# Substitutions in a minibinder against an Actinomycetota peptidyl-prolyl isomerase

The target is a peptidyl-prolyl cis-trans isomerase from Actinomycetota, or possibly one domain of it. Its binding site is a pocket of aromatic and aliphatic side chains, bordered by loops and several charged residues.

Target sequence: MSLPTITRDANGAPSVDFTGAVKPDALVVEVLETGDGPEVQEGQSITVHYAGWLWDGAKFDASWDRGEPISFGLARGSLIEGWVDGLAGVPVGSKVLLSVPPEKGHGQRSMGPIPGGSTLVFAIDILAAQ

The starting design is a helical minibinder of 84 residues: GISEKVIKLAEELEKNPEKNQEILTKIFKLLKEKFKDNPELFNRAKKATTLQNAYFYIYPLSDEELKEKIKEFKEFIEELLKMQ

The two are predicted to dock like this:
């Protein structure tokens, strides 16, 4: 039993199916497709498309909904810890599925539609690193 | 008009940050219509709304920092609306 299943539409936008999935207690990183680029390193700026869901299947954001990738500095204090820990060492061009436990996300704090204590699922396509 | 609706929604976002996703979805749809014939302004609107959502979900920002980002977002959108 593992993470939810990802399928993609013609534009590469992911949909998630939680059937049979079991919510992990810890950060889980699954590389769905390994890219050909250099490994992402902490301290780099990464450019991604991402989508995020609660474990009940509710989507809270997706860069695909606007057709606009976004860049982040991959550094402690700049992003939630699950992204830093989960993406460092992953080759550019990879497609990644993360399960981020609350202690590596937002903890017990509610964030808009995200209740406190939530485990978050992210699908992340790493497009570039600089 | 569309500009007035967007400005009201941005004011609502400032007062109700917990509704960030709901309000930004409405703002984005209106900005898409407003700037349908101006790709440069639409591209700036896309980047701004994408970044504002990221501040809520991907960045570890405090409540005070989030309020400041919402204020900056509102000011930026108001400037974009003046350019058309």
């Amino acid at each position: 039993m593992s993470l939810p299943t990802i399928t993609r539409d013609a534009n590469g936008a992911p949909s998630v199916d939680f059937t049979g999935a079991v919510k992990p207690d810890a950060l889980v990183v699954e590389v769905l497709e390994t890219g050909d680029g250099p490994e992402v390193q902490e301290g780099q700026s990464i450019t991604v498309h991402y989508a995020g869901w609660l474990w009940d299947g509710a989507k809270f954001d997706a860069s695909w909904d606007r057709g606009e990738p976004i860049s982040f500095g991959l550094a402690r204090g700049s992003l939630i810890e699950g992204w830093v820990d989960g993406l460092a060492g992953v080759p550019v061009g990879s497609k990644v599925l993360l399960s981020v436990p609350p202690e590596k996300g937002h903890g017990q704090r509610s964030m808009g539609p995200i209740p406190g204590g939530s485990t978050l699922v992210f699908a992340i396509d790493i497009l570039a690193a600089q | 008009g569309i500009s007035e609706k967007v400005i009201k929604l941005a004011e609502e976002l400032e007062k109700n940050p917990e509704k960030n996703q709901e309000i930004l979805t409405k703002i984005f749809k209106l900005l898409k219509e407003k700037f349908k014939d101006n790709p440069e302004l639409f591209n700036r609107a896309k980047k701004a709304t994408t970044l504002q959502n990221a501040y809520f979900y991907i960045y570890p920002l405090s409540d005070e920092e989030l309020k400041e980002k919402i204020k900056e977002f509102k000011e930026f959108i108001e400037e974009l609306l003046k350019m058309q």

All structures and binding outcomes here are computed predictions, not measurements. Each variant is built on the best design so far, called the incumbent, and compared with it.

## L66Q

Binder Leu66, in helix 4, rests against the target's Met111. With L66Q, the predicted association with the target seems to deteriorate. The glutamine only grazes target Arg109 and Met111, and its polar amide is probably a poorer partner for methionine than leucine is. The starting design remains the incumbent.

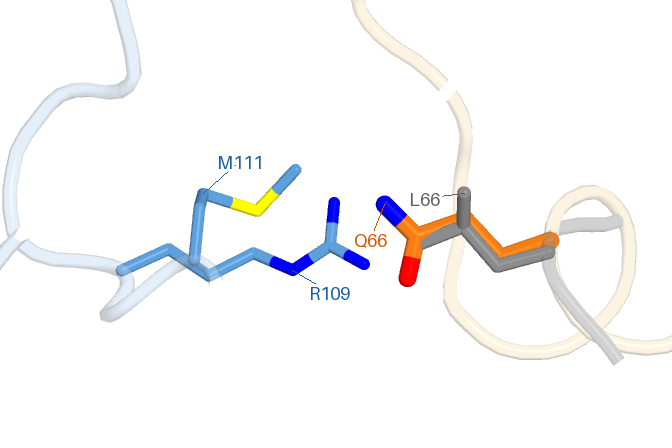
L66Q beside target Arg109 and Met111, with the old side chain in gray, the new one in orange and target residues in blue. These views use one predicted model apiece and draw its polar contacts as dashes; the text goes by what most predictions agree on, which may be fewer bonds.

## K47N/T49D

In binder helix 3, Lys47 lies against target Glu68, while Thr49 just reaches target Arg66. K47N/T49D is worth a look because it is predicted to impair binding. The variant has no reliably modelled placement, so contacts cannot explain the loss. Neither substitution is kept.

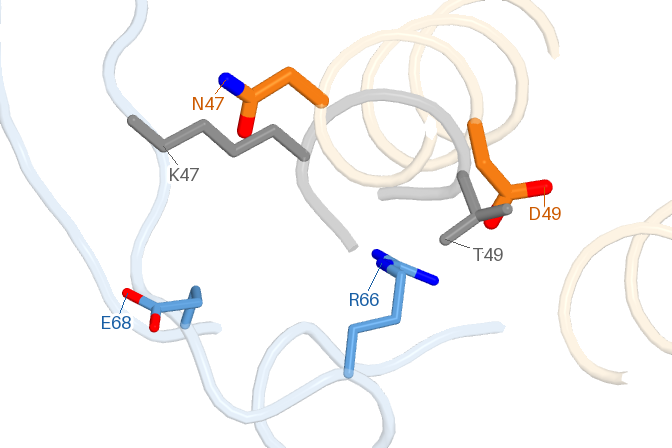
K47N/T49D with target Arg66 and Glu68.

## I58V/L66F

Binder Ile58 sits among the target's Tyr50, Phe72, Trp83 and Phe122 and shares a backbone hydrogen bond with its Ile80; binder Leu66 meets target Met111. Against the incumbent, I58V/L66F is computed to bind more weakly. Its bound position is uncertain. Valine might underfill the aromatic pocket, but the bulkier residue at position 66 could also be responsible. The incumbent stands.

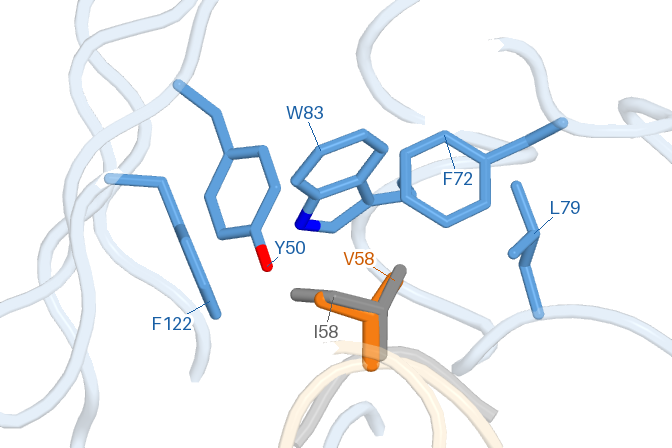
I58V among target Tyr50, Phe72, Leu79, Trp83 and Phe122.

## Q21R/Y57T

Binder Gln21, in helix 2, hydrogen-bonds to the backbone of target Lys59 and touches the adjacent Phe60. Binder Tyr57, in helix 3, contacts target Phe60, Asp61, Pro113 and Ile114, with a backbone hydrogen bond to His106. Following Q21R/Y57T, the binder is expected to bind more tightly, and this variant becomes the incumbent.

Arg21 adds a salt bridge to target Asp65, although it lies near the like charge of target Lys59. Thr57 gives up target Pro113 but hydrogen-bonds to target Tyr50 and Asp61. Either set of new polar contacts could account for the gain.

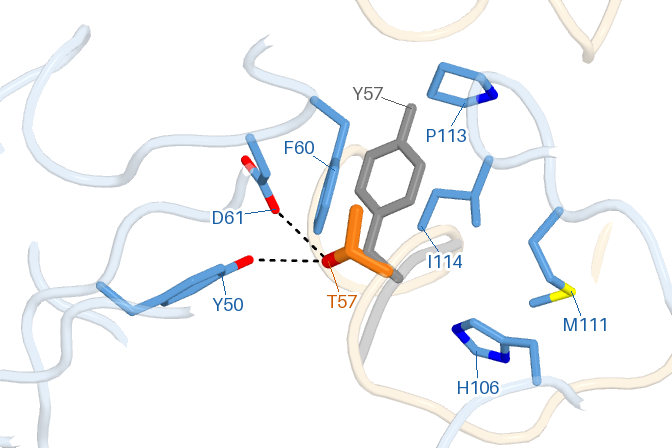
Y57T with nearby target residues, including Tyr50, Phe60, Asp61, His106 and Ile114.

## L61Y/D63L

Two binder residues hold target Arg109: Leu61, in the loop after helix 3, through a backbone hydrogen bond, and Asp63, in helix 4, through a salt bridge. If the binder takes on L61Y/D63L, its engagement with the target is predicted to be severely impaired.

Tyr61 only skims target Arg109 and Met111, and Leu63 finds no lasting partner. A disturbed fit along this target loop may be the cause, though the two substitutions cannot be separated here. Both are dropped.

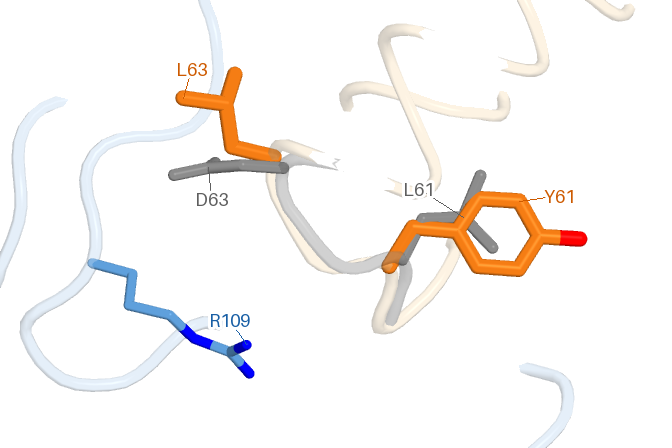
L61Y/D63L with target Arg109.

## E18N/L61R

Binder Glu18, in the loop before helix 2, touches target Gly112, and binder Leu61 makes its backbone bond to target Arg109. With E18N/L61R, the modelled association seems to deteriorate sharply. No dependable complex emerges, so repulsion between the new arginine and target Arg109 is only a guess. The incumbent is unchanged.

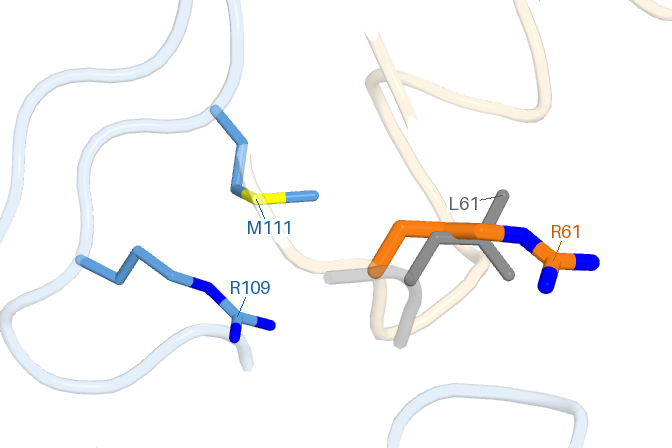
L61R with target Arg109 and Met111.

## E18Y/S62N

Binder Glu18 lies against target Gly112, while the binder's loop residue Ser62 brushes target Arg109. E18Y/S62N is of interest because it weakens predicted binding, and it is not carried forward.

Both new residues make much the same contacts as the old ones, which leaves no local explanation. The cost may arise elsewhere, since binder Lys47 loses a salt bridge to target Glu68 and binder Thr57 its hydrogen bond to target Tyr50.

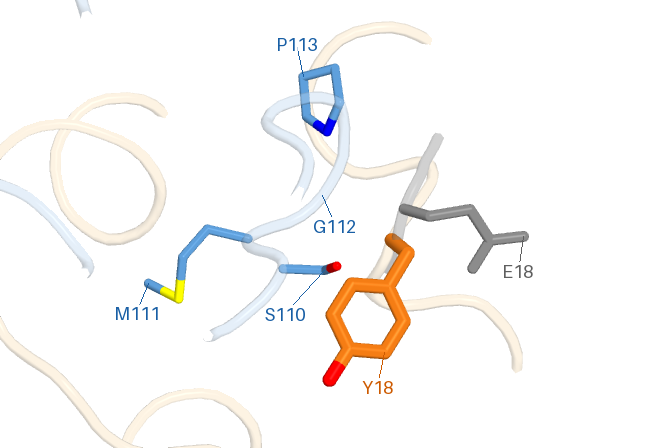
E18Y with target Ser110, Met111, Gly112 and Pro113.

## N53A

Binder Asn53, in helix 3, sits against target Asp61. Compared with the incumbent, N53A is predicted to bind more strongly, and it takes over that role.

Ala53 makes only glancing contact with target Tyr50, Asp61 and Arg66. Binder Thr50 gains packing against target Arg66, while binder Thr57 loses its hydrogen bond to target Asp61. The contacts do not clearly explain the gain; a small, helix-favoring residue may simply let helix 3 settle more comfortably.

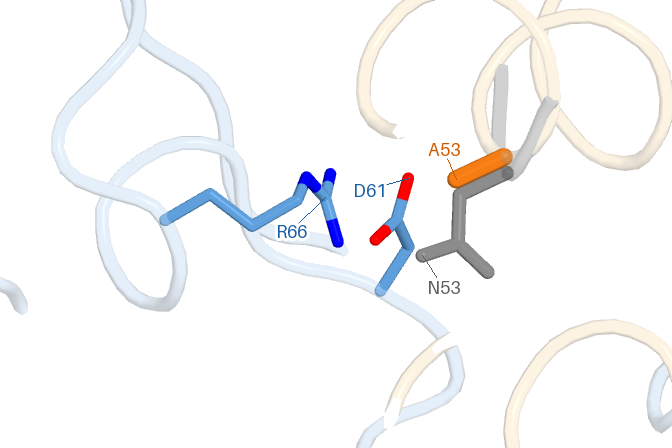
N53A with target Asp61 and Arg66.

## E18S/R21G

Binder Glu18 now only grazes target Gly112 and Pro113. Binder Arg21 leans on target Phe60, hydrogen-bonds to its backbone and pairs with target Asp65. Following E18S/R21G, the binder is expected to bind less tightly.

Ser18 keeps the same light touch, but Gly21 has no stable contact. Losing the packing on target Phe60 is a plausible cause, as is glycine's tendency to loosen a helix, although E18S may contribute. The incumbent stays.

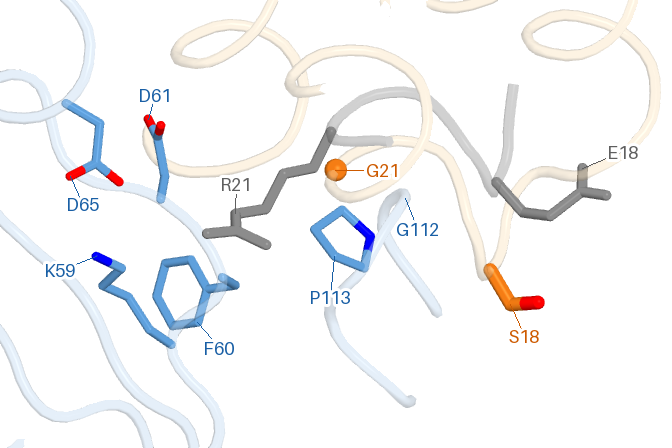
E18S/R21G with target Lys59, Phe60, Asp61, Asp65, Gly112 and Pro113.

## E18K/F28M

Binder Glu18 is at the fringe of target Gly112 and Pro113, and binder Phe28, in helix 2, lies against target Arg66. If the binder takes on E18K/F28M, its modelled engagement will likely be impaired.

Lys18 settles against target Gly112 and Met28 still reaches target Arg66, so no lost contact accounts for this. An aromatic ring may suit arginine's flat, charged group better than methionine does, but that substitution is not tested alone. The pair is set aside.

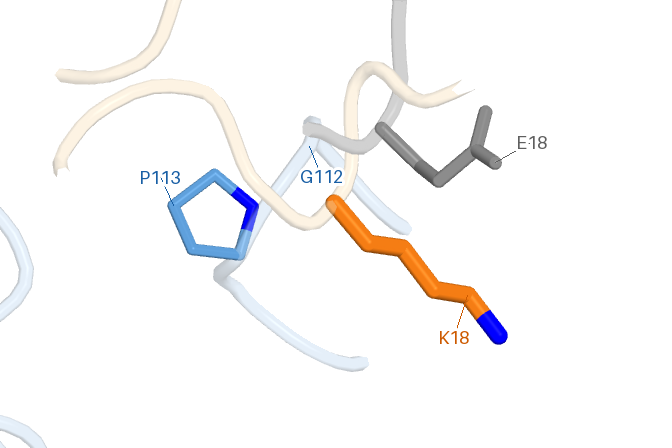
E18K with target Gly112 and Pro113.

## K46E/Y59F

Binder Lys46, in helix 3, forms a salt bridge with target Glu68, and the binder's loop residue Tyr59 touches target Leu79. With K46E/Y59F, the computed association seems to deteriorate greatly, and the incumbent is retained.

Glu46 puts a negative charge beside target Glu68, and binder Lys47 loses its own salt bridge to that residue. Phe59 keeps target Leu79 and adds Phe72. The charge reversal therefore looks the likelier cause, though it is not isolated.

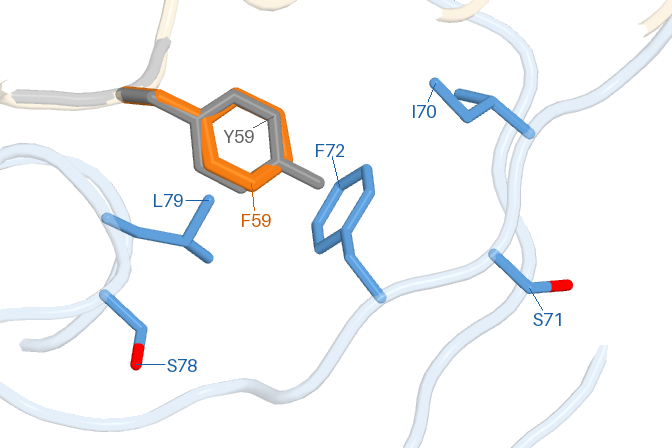
Y59F with target Ile70, Ser71, Phe72, Ser78 and Leu79.

## T50D/A53Y

Binder Thr50, in helix 3, hydrogen-bonds to target Arg66 and nestles against it, Glu68 and Ile70. Binder Ala53 lightly touches target Tyr50, Asp61 and Arg66. T50D/A53Y merits attention because it is predicted to impair binding heavily.

Asp50 retains only target Ile70, and Tyr53 presses on target Arg66. Binder Arg21 and Lys46 lose their salt bridges, while binder Lys32 gains one with target Glu68. Added bulk and an acid near that glutamate may together shift the interface. Neither substitution is adopted.

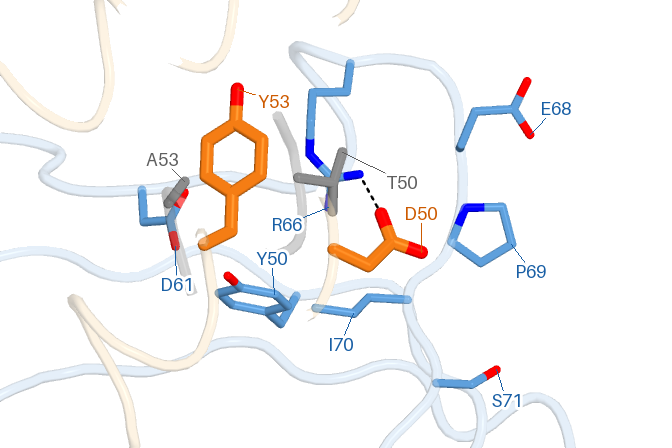
T50D/A53Y with nearby target residues, including Tyr50, Asp61, Arg66, Glu68 and Ile70.

## N20S/P60K

Binder Asn20, in helix 2, has no consistent target contact, while the binder's loop residue Pro60 rests on target Ser78 and Leu79. Set against the incumbent, N20S/P60K gives stronger predicted binding, and both substitutions are carried forward.

Lys60 makes a backbone-to-backbone hydrogen bond with target Ser78 and lies along target Leu79 and Ile80. Ser20 just reaches target Gly112 and Pro113. Proline has no backbone NH to donate, so replacing it plausibly permits the new bond, although N20S may share the credit.

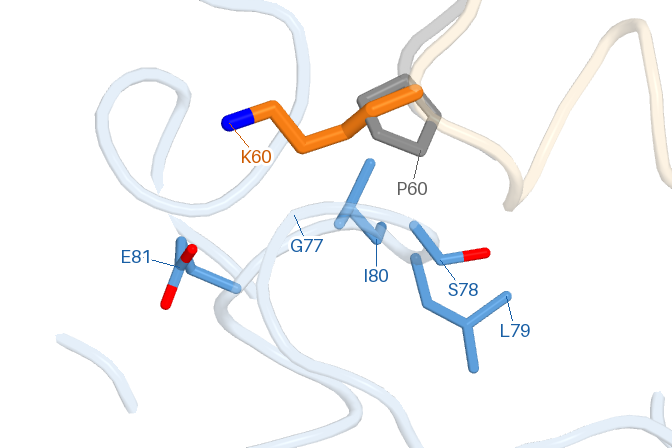
P60K with target Gly77, Ser78, Leu79, Ile80 and Glu81.

## D63E

Binder Asp63 forms a salt bridge with target Arg109. Following D63E, the binder is expected to bind about as tightly as the incumbent, which stays in place. The longer Glu63 hardly contacts the arginine, suggesting that this salt bridge contributes little. That also makes its loss an unlikely sole explanation for the L61Y/D63L result.

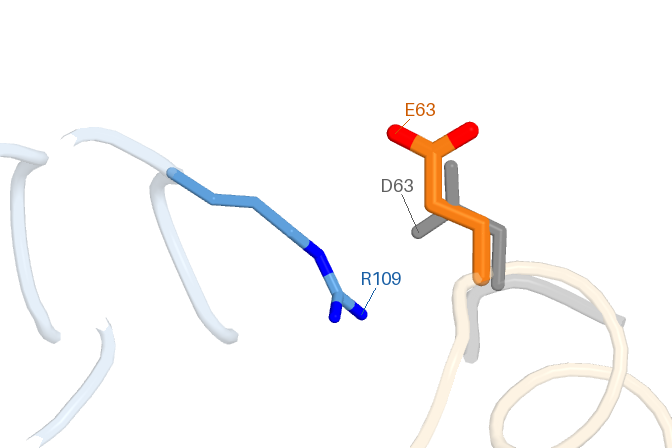
D63E with target Arg109.

## K60R

Binder Lys60 bonds through its backbone to target Ser78 and contacts target Leu79 and Ile80. If the binder takes on K60R, its predicted engagement will likely be preserved. Arg60 keeps these contacts and adds packing against target Ser78, consistent with the backbone bond mattering more than the choice of basic side chain. Lysine stays.

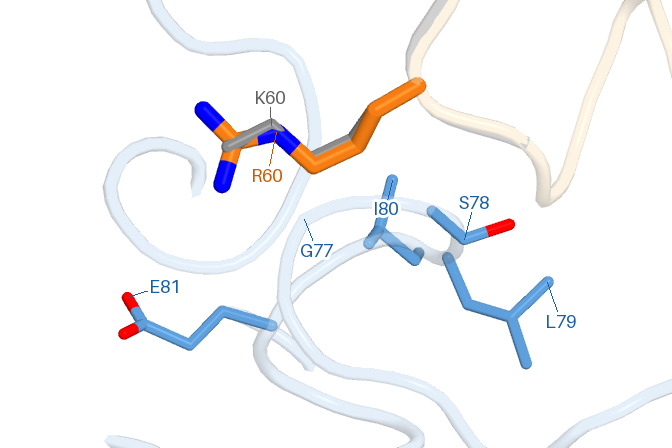
K60R with target Gly77, Ser78, Leu79, Ile80 and Glu81.

## R21E

Binder Arg21 touches the target's Lys59 and Phe60, hydrogen-bonds to that lysine's backbone and pairs with target Asp65. With R21E, the modelled association seems to hold.

Glu21 still lies against target Phe60, now close to the like charge of target Asp65. Packing may matter more than charge here, perhaps because the target has both a basic and an acidic residue nearby. The incumbent keeps arginine.

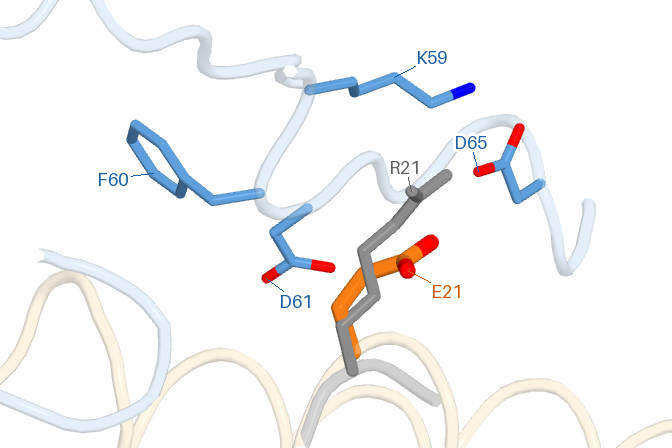
R21E with target Lys59, Phe60, Asp61 and Asp65.

## S20P/L61M

Binder Ser20 brushes target Gly112 and Pro113, and binder Leu61 has its backbone hydrogen bond to target Arg109. S20P/L61M is worth noting because it reduces computed binding, so it is discarded.

Pro20 meets target Pro113 and Met61 meets target Met111, but the bond to target Arg109 disappears, as does the one from binder Arg21 to the backbone of target Lys59. Proline may disturb helix 2, or methionine may reposition its loop.

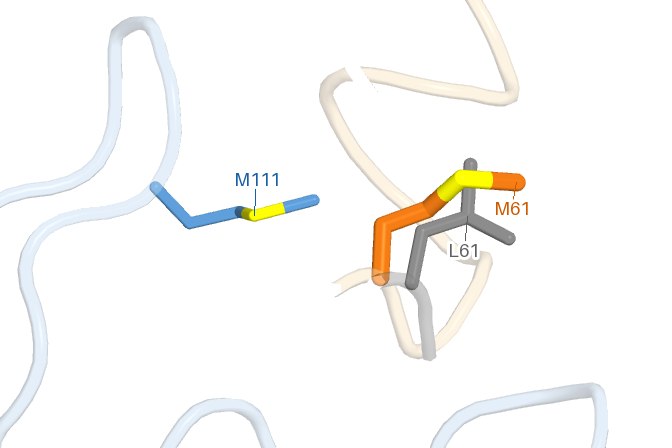
L61M with target Met111.

## The final design: N20S/Q21R/N53A/Y57T/P60K

The best design overall is the incumbent established by N20S/P60K. It is predicted to bind far better than the starting design, and its interface is modelled with confidence.

Final sequence: GISEKVIKLAEELEKNPEKSREILTKIFKLLKEKFKDNPELFNRAKKATTLQAAYFTIYKLSDEELKEKIKEFKEFIEELLKMQ

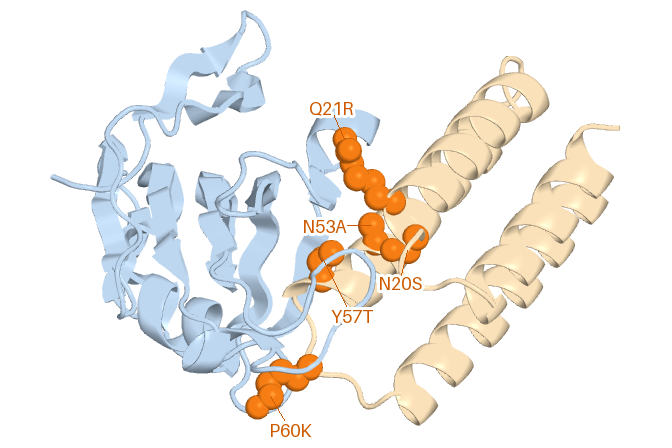
The whole final complex, with the target in pale blue, the binder in pale orange and side chains that differ from the start as orange spheres.

## What this target wants from a binder

The predictions favor an interface carried by binder helix 3 and the following loop. Hydrophobic Ile58 fills the target's aromatic pocket, with threonine at binder position 57 and a small residue at 53. Binder Lys46 and Lys47 supply positive charge for target Glu68, while binder Thr50 and Phe28 offer target Arg66 a hydrogen bond and an aromatic ring.

At binder position 60, lysine and arginine serve equally, each making a backbone bond to target Ser78. Leucine is the best-supported choice at 61, where the backbone bonds to target Arg109. Position 21 appears to need a side chain that reaches target Phe60, with either charge tolerated, and position 63 accepts either acid.

The predictions argue against glutamine in place of binder Leu66. On the less certain evidence of paired substitutions, they also disfavor acids at binder positions 46 and 50, bulk at 53, a smaller residue at 58, glycine at 21, and replacing Glu18 or Leu61.